The starting design is a nanobody whose CDR loops and framework lie across helices and loops of its target, an HNH endonuclease from Gammaproteobacteria. All structures and binding changes here are computed predictions, not measurements.

Target: MINEPTTQKIKRPTSKKTLNELREIATSQTSEKLELKEKLQVIQYRSEAIKIYTKKRSKGYCEGCNEPAPFNTKSGPYLEVHHLTRLADGGADTPENVIALCPTCHRRVHYSTDKNTYNLTLINKAKDIEIKLQHTLDN

Starting nanobody: QVQLVESGGGLVQPRGSLRLSCAASGFTSSFYSLSWYRQAPGKEREMVSTIWLGLDDTNYSDSVKGRFTISRDNAKNTVYLHMNSLKPEDTAVYYCNALYADGEPWGQGTQVTVSS

The two are predicted to dock like this:
């Protein structure tokens, strides 16, 4: 295996894309015809799409505690994207499986004595957020 | 074809009040969220306040908490920013911005000037 660690700058979808466009990018299939290096670039591009989706959805507020992000960076308000079910455990890069968290909430879900209960709360919140988002399209 | 139109800006004395309006048209469903941003000359655009229409929740930047209130009138498809205790530092162009699954439209802005 000759793949290097990801040391190259990751190409990212633009922040001008809509939530639906970012969702479609994140869940798209990777062509079997591509070489391995190109497949990895496509997978990274899709992984970046769900992160941009999640941050755009949050409007710069932690989706766990509903407080503003603690500070800004050059790329916008600082939030961390948490997968509610890890990809290694069969989770997916889907809107219902991601949530934008401030560092405090993100460390709580990984390290606190209540981390498992807190993660269940976040699962329910992400579901509610996505139901409400989809409801804006129903008449 | 979704359009947002801000109104209610103007010149006001310190400690005065203004109500900004963001009227939405060209759609039949509600937005997921609607936000007010502002941009003063030479500064980056910053978030002022957000209302999440489906979640019945609001939030404010620290610089406006306790002075500004965001509210909605669903019958008129309008969101308001009630600004009280205005300061010269509040001088900016105020923009409304909505978010829904297929778009993130911006208004053209309304100028608020608080005399020094």
């Amino acid at each position: 295996m000759i793949n290097e660690p990801t040391t190259q700058k990751i190409k990212r979808p633009t922040s001008k894309k809509t939530l639906n466009e970012l969702r479609e990018i994140a869940t798209s299939q990777t062509s079997e015809k591509l070489e391995l290096k190109e497949k990895l670039q496509v997978i990274q591009y899709r992984s970046e799409a769900i992160k941009i989706y999640t941050k755009k959805r949050s409007k710069g507020y932690c989706e766990g505690c509903n407080e503003p992000a603690p500070f800004n960076t050059k790329s916008g308000p600082y939030l961390e994207v948490h997968h509610l079910t890890r990809l290694a455990d069969g989770g997916a890069d889907t809107p219902e499986n991601v949530i934008a968290l401030c560092p405090t909430c993100h460390r709580r879900v990984h390290y606190s004595t209540d981390k498992n209960t807190y993660n269940l709360t976040l699962i329910n919140k992400a579901k509610d957020i996505e139901i409400k988002l989809q409801h804006t399209l129903d008449n | 074809q979704v359009q947002l139109v801000e109104s209610g800006g103007g010149l006001v004395q310190p400690r005065g009040s203004l109500r900004l309006s963001c009227a939405a048209s060209g759609f039949t469903s509600s937005f997921y969220s609607l936000s007010w941003y502002r941009q003063a000359p030479g500064k980056e655009r910053e978030m002022v306040s957000t209302i999440w229409l489906g979640l019945d929740d609001t939030n404010y930047s620290d610089s406006v908490k306790g002075r500004f209130t965001i509210s909605r009138d669903n019958a008129k498809n309008t969101v308001y920013l009630h600004m009280n205790s205005l300061k010269p530092e509040d001088t900016a162009v105020y923009y409304c911005n909505a978010l829904y699954a297929d778009g993130e439209p911006w208004g053209q802005g309304t100028q608020v000037t608080v005399s020094s």

Numbering runs sequentially along each chain, without an antibody scheme. The nanobody's Tyr37 and Asn97 hydrogen bond to target Lys59, while Met47 and CDR2 pack on target Tyr61. CDR3 reaches target Leu19, Asn20 and Lys56. Swaps always alter the nanobody, and each step is compared with the parent sequence, the best design so far.

Step 1. What does T28Y+G54W+A101Q+D102T do? Thr28 and Gly54 graze the target, while Ala101 and Asp102 hydrogen bond to target Asn20.

Prediction: A large loss, with no reliable pose. Added bulk or disturbed CDR3 hydrogen bonds could be responsible.

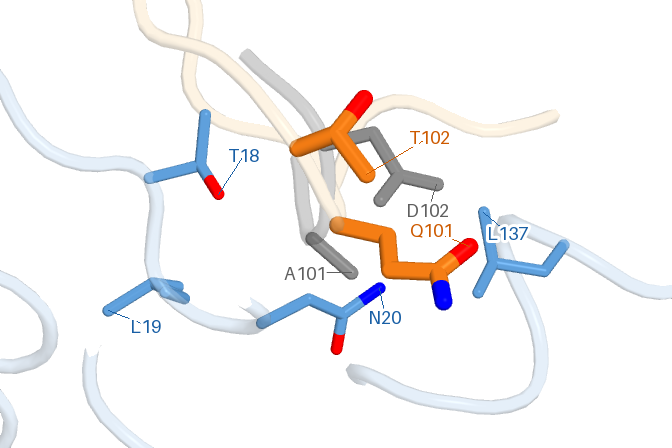
A101Q+D102T overlaid on the parent's pose near target Leu19 and Asn20, with old side chains gray, new ones orange and target residues blue. Dashes in these pictures mark polar contacts in a single prediction; the description keeps to bonds found in a majority of the models.

Step 2. How does S33N+T50R+L55A+D57L fare? Thr50 packs on target Tyr61 and Leu55 on Lys132; Ser33 and Asp57 make only glancing contact.

Prediction: The loss is large and the placement uncertain. Arginine may crowd Tyr61, and alanine offers less packing surface, but neither is tested alone.

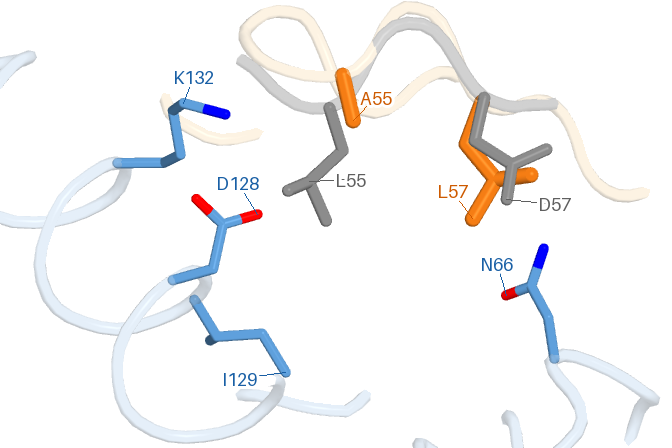
L55A+D57L overlaid on the parent's pose near target Asn66 and Lys132.

Step 3. What about S29G+Y32V in CDR1? Ser29 skims the target's C-terminal end, and Tyr32 packs on target Leu133.

Prediction: A loss. Val32 still packs on Leu133 and Gly29 grazes only Asn139, so the contacts offer little explanation.

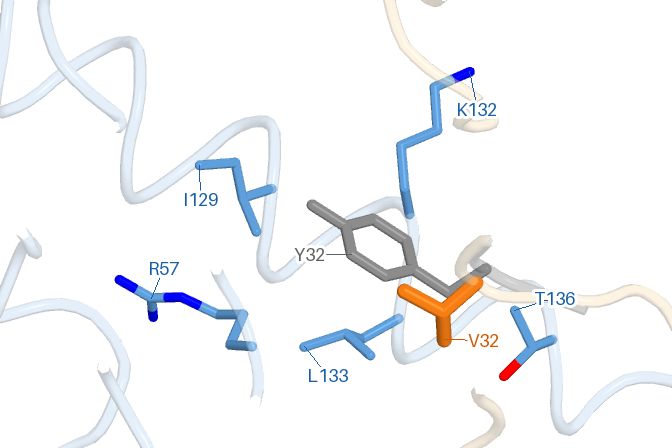
Y32V near target Ile129, Lys132 and Leu133.

Step 4. What follows from W52F+N59R in CDR2? Both original residues pack on target Tyr61, and Asn59 hydrogen bonds to the backbone of target Asn66.

Prediction: This pair brings a large loss. No dependable pose emerges to show why.

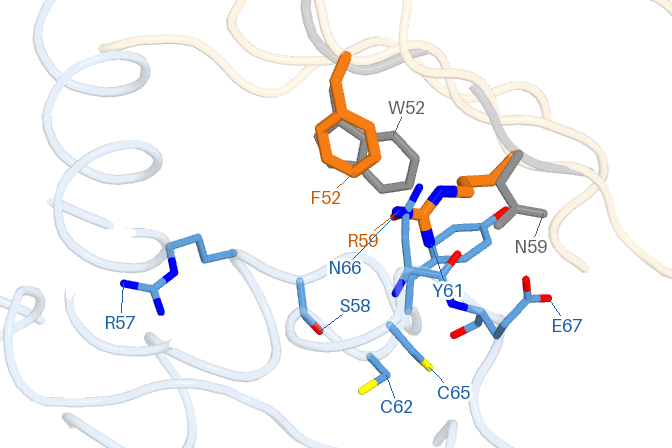
W52F+N59R overlaid on the parent's pose near target Tyr61 and Asn66.

Step 5. How about F31I+S33A+W52F+N59R? Besides the CDR2 contacts just described, Phe31 brushes target Thr136 and Ser33 brushes target Lys59.

Prediction: A gain, and this becomes the parent sequence. Phe52 packs on target Lys59 and Tyr61, Arg59 adds packing and a side-chain hydrogen bond with target Asn66, and Met47 reaches target Gly60. Ile31 has no steady contact and Ala33 only a faint one. Yet the CDR2 pair lost without them, so one or both may help the loops settle.

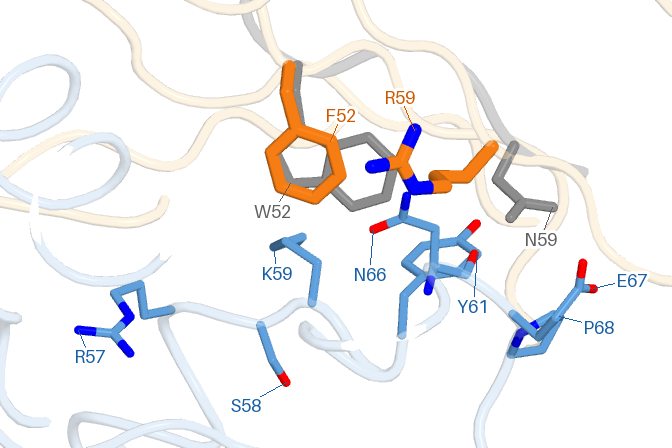
W52F+N59R near target Lys59, Tyr61 and Asn66.

Step 6. What does Y100W do in CDR3? Tyr100 only grazes target Leu19.

Prediction: There is a large loss. Trp100 still only grazes Leu19, but the pose shifts and Phe52 leaves target Tyr61. The bigger ring may disturb how the whole nanobody sits.

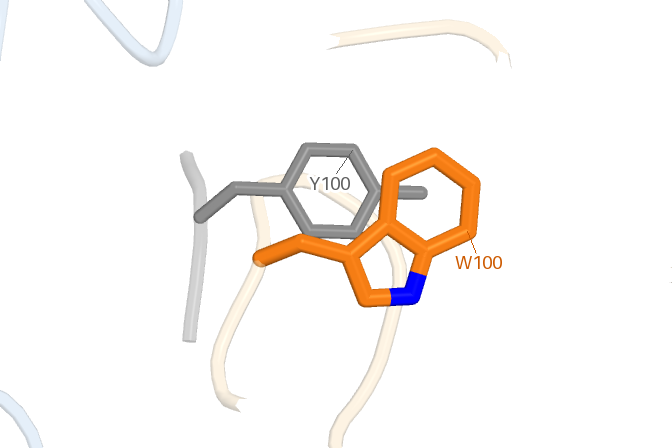
Y100W, with no target residue close enough to draw.

Step 7. What happens with R59N? Arg59 packs on target Tyr61 and Asn66 and hydrogen bonds to the latter.

Prediction: Restoring asparagine causes a large loss and leaves no convincing pose. Asparagine served in the starting design, so arginine's longer reach seems to matter in this newer setting.

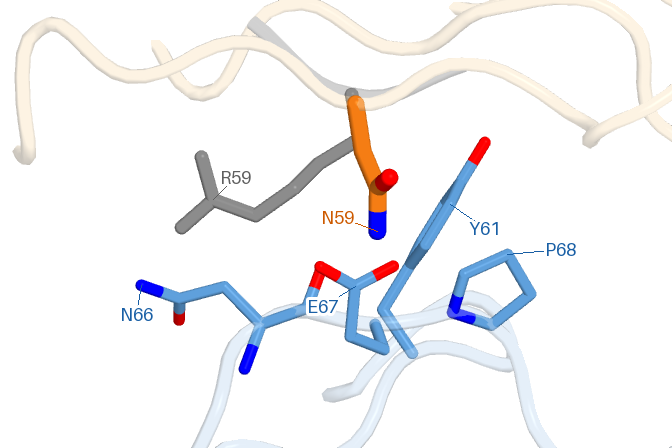
R59N overlaid on the parent's pose near target Tyr61 and Asn66.

Step 8. How does T50S+F52W+Y100N+A101I fare? Thr50 and Phe52 pack on target Tyr61, Tyr100 grazes Leu19, and Ala101 bonds backbone to backbone with Asn20.

Prediction: A loss. The nanobody adopts a different pose, with Trp52 on target Lys39, Leu40 and Ile43, and Ile101 on Lys51 and Val81. These contacts apparently do not make up for the original ones.

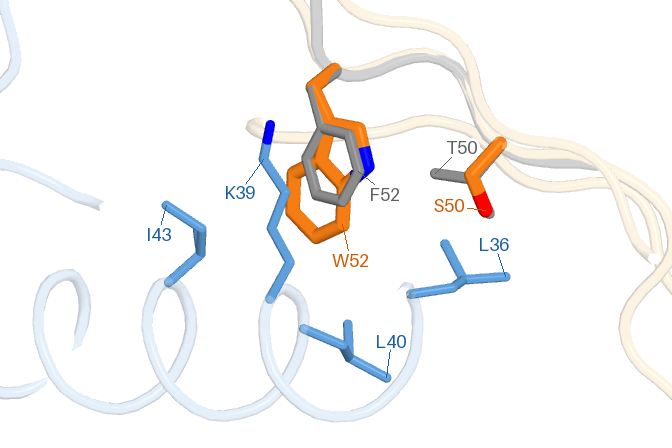
T50S+F52W near target Leu36, Lys39, Leu40 and Ile43, with the old binder laid onto the new pose.

Step 9. What comes of E104K? Glu104 in CDR3 forms salt bridges with target Lys56 and Lys59.

Prediction: The swap gives a large loss, without a settled pose. A positive charge facing these lysines probably turns attraction into repulsion.

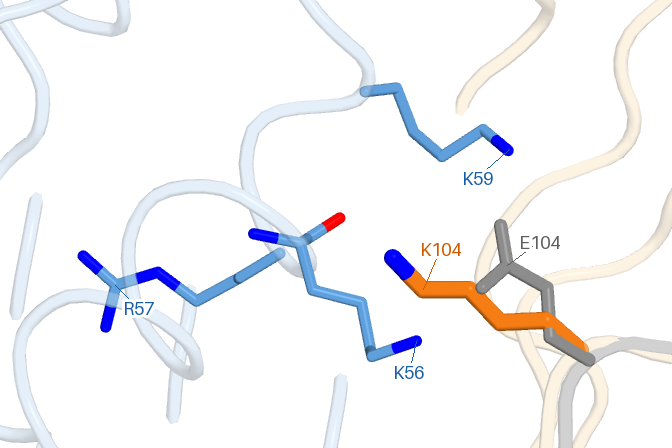
E104K overlaid on the parent's pose near target Lys56, Arg57 and Lys59.

Step 10. What does Y32G do? Tyr32 now packs on Ile129, Lys132 and Leu133 in a target helix.

Prediction: A gain, carried forward in the parent sequence. Gly32 only brushes target Leu133, Thr136 and Leu137, and Leu99 loses its packing on target Lys56. Reduced contact does not explain a gain; perhaps removing the ring lets CDR1 sit more comfortably against the helix.

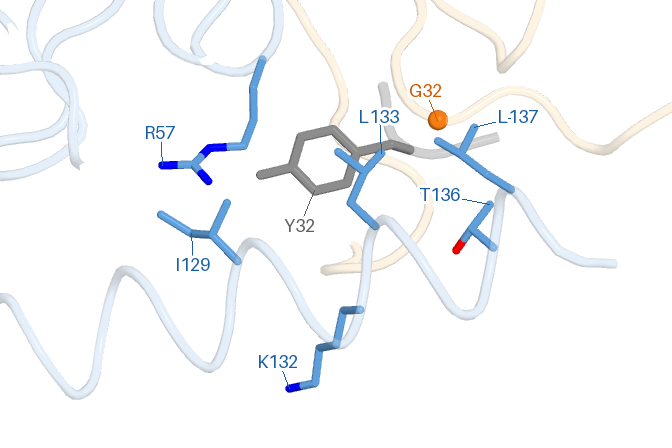
Y32G near target Ile129, Lys132 and Leu133.

Step 11. What about I31T+S35E+F52Y+L55I? Ile31 and Ser35 have marginal contacts. Phe52 packs on target Ser58 and Lys59, and Leu55 on Asp128, Ile129 and Lys132.

Prediction: The outcome is a large loss, with no trustworthy pose. An added hydroxyl at 52 or altered branching at 55 might spoil close packing, though the other swaps could also contribute.

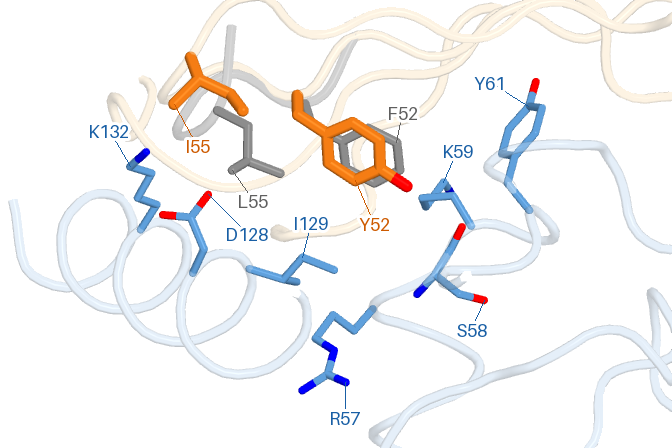
F52Y+L55I overlaid on the parent's pose near target Ser58, Lys59 and Ile129.

Step 12. How does G32Y+G54L+R59N+Y100R turn out? Both glycines and Tyr100 skim the target's C-terminal helix, while Arg59 holds target Tyr61 and Asn66.

Prediction: A large loss, with the placement unresolved. The set reverses the helpful Y32G and includes R59N, which already lost alone.

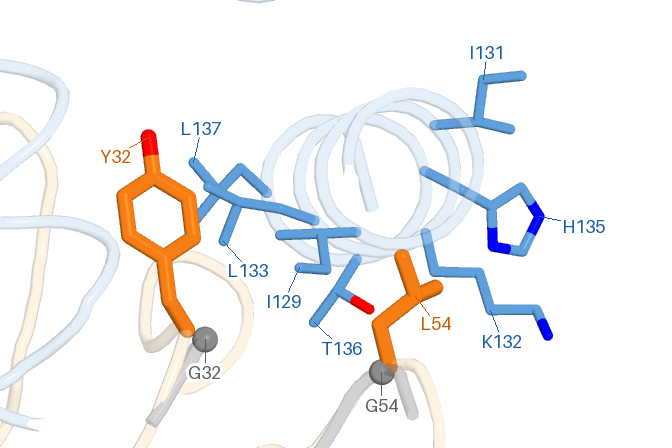
G32Y+G54L overlaid on the parent's pose near target Lys132, Leu133 and Thr136.

Step 13. What follows from A33F+G54P+L99F+Y100F? Ala33 and Leu99 pack on target Lys59; Gly54 and Tyr100 lightly touch the C-terminal helix.

Prediction: A large loss follows, and no reliable pose. New rings may crowd Lys59, or proline may distort CDR2.

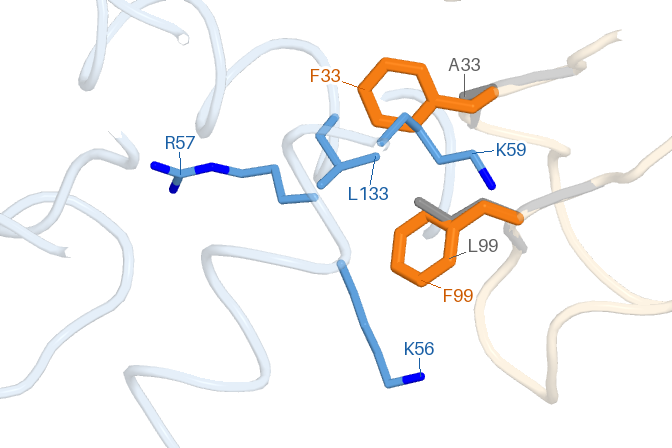
A33F+L99F overlaid on the parent's pose near target Lys56 and Lys59.

Step 14. What does S30D+R59F+A101M+E104W do? Ser30 hydrogen bonds to the backbone of target Asn139, Arg59 bonds to Asn66, Ala101 packs on Leu137, and Glu104 pairs with Lys56 and Lys59.

Prediction: The loss is large, with no clear pose. Giving up hydrogen bonds and salt bridges together is a plausible cause.

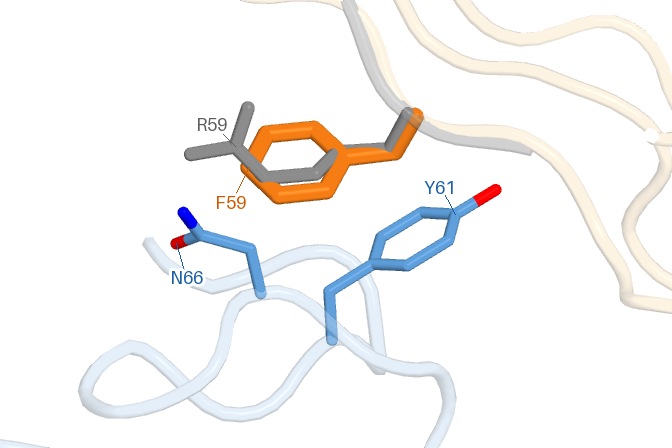
R59F overlaid on the parent's pose near target Tyr61 and Asn66.

Step 15. How does G32A+L53I fare? Gly32 brushes target Leu133, Thr136 and Leu137, while Leu53 in CDR2 has no steady contact.

Prediction: A gain, making this the parent sequence. Contacts at both positions are unchanged, while Ala101 loses its packing on target Leu137 and Glu104 its bridge to target Lys59. The contacts do not explain the gain, though either swap might steady its loop.

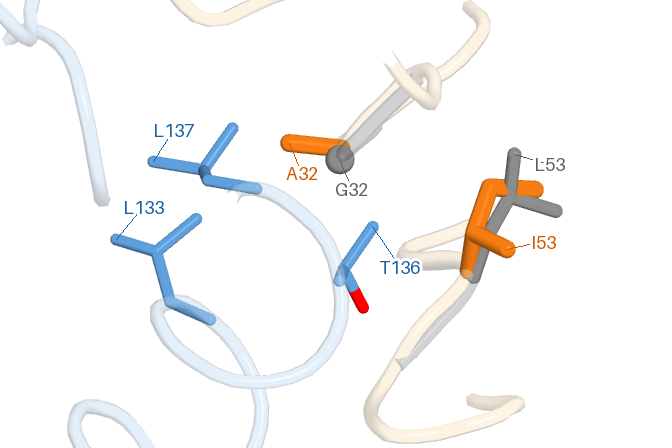
G32A+L53I near target Leu133, Thr136 and Leu137.

Step 16. What happens with F52I? Phe52 packs on target Ser58 and Lys59.

Prediction: This single swap brings a large loss and no dependable pose. Branched isoleucine probably cannot reproduce the flat ring's fit.

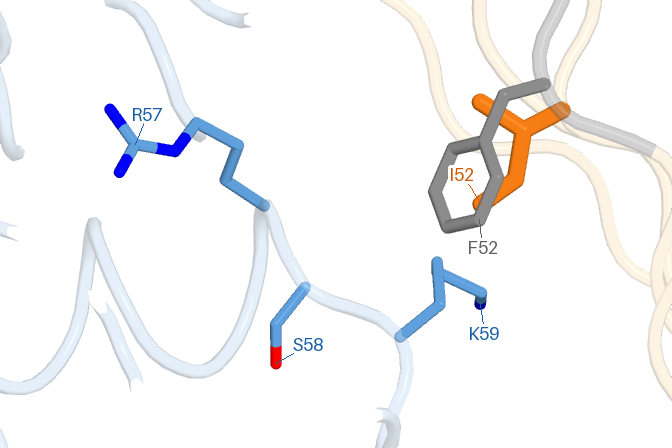
F52I overlaid on the parent's pose near target Ser58 and Lys59.

Step 17. What comes of T50F+L99A? Thr50 packs on target Lys59 and Tyr61, and Leu99 on target Leu19 and Lys59.

Prediction: A large loss, with the pose in doubt. Phenylalanine may overfill one side of Lys59 while alanine leaves a gap on another.

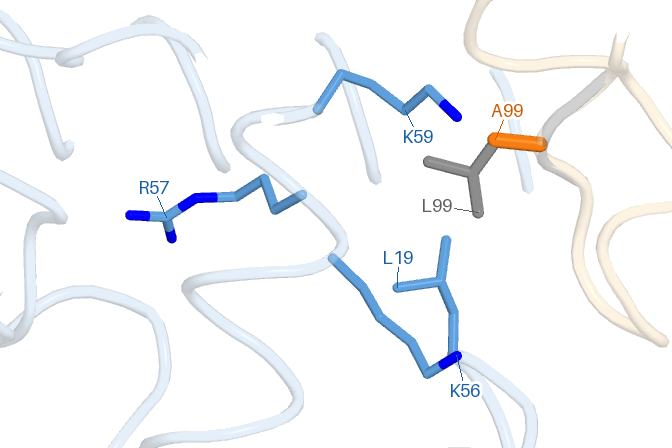
L99A overlaid on the parent's pose near target Leu19 and Lys59.

The best design comes from step 15 and carries F31I+Y32A+S33A+W52F+L53I+N59R relative to the start. It shows a large predicted gain, and its interface is modelled with confidence.

Final nanobody: QVQLVESGGGLVQPRGSLRLSCAASGFTSSIAALSWYRQAPGKEREMVSTIFIGLDDTRYSDSVKGRFTISRDNAKNTVYLHMNSLKPEDTAVYYCNALYADGEPWGQGTQVTVSS

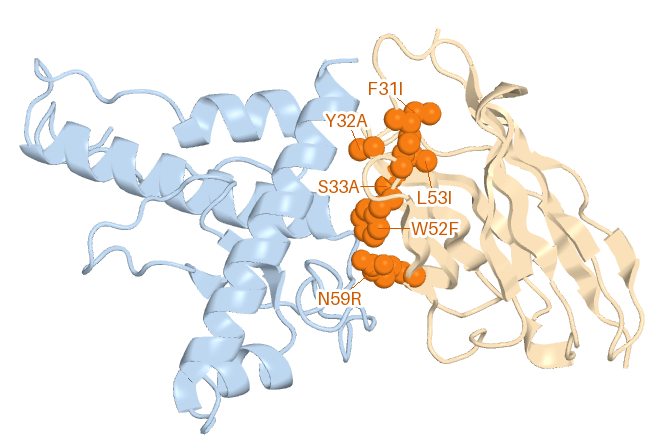
The final complex, with the target pale blue, the nanobody pale orange and side chains that differ from the start as orange spheres.

The predictions favor a binder that surrounds target Lys59. Nanobody Tyr37 and Asn97 supply hydrogen bonds, while small Ala33 and Thr50, aromatic Phe52 and aliphatic Leu99 pack against it. Along the same target loop, Met47 covers Tyr61, long polar Arg59 reaches Asn66, and Lys65 pairs with Glu67. Nanobody Asp62 also lies near Glu67, an untested meeting of like charges.

In CDR3, the predictions favor an acidic side chain at 104 facing target Lys56, and the best design keeps the hydrogen bonds from Ala101 and Asp102 to target Asn20. Toward the target's C-terminal end, it uses Leu55 for packing, Ser30 for a hydrogen bond and a very small residue at 32.

The clearest swaps to avoid, each a predicted loss alone, are lysine at 104, isoleucine at 52, tryptophan at 100 and a return to asparagine at 59. Bulky residues at 33, 50 and 54 appear only in losing combinations, so the case against them is less certain.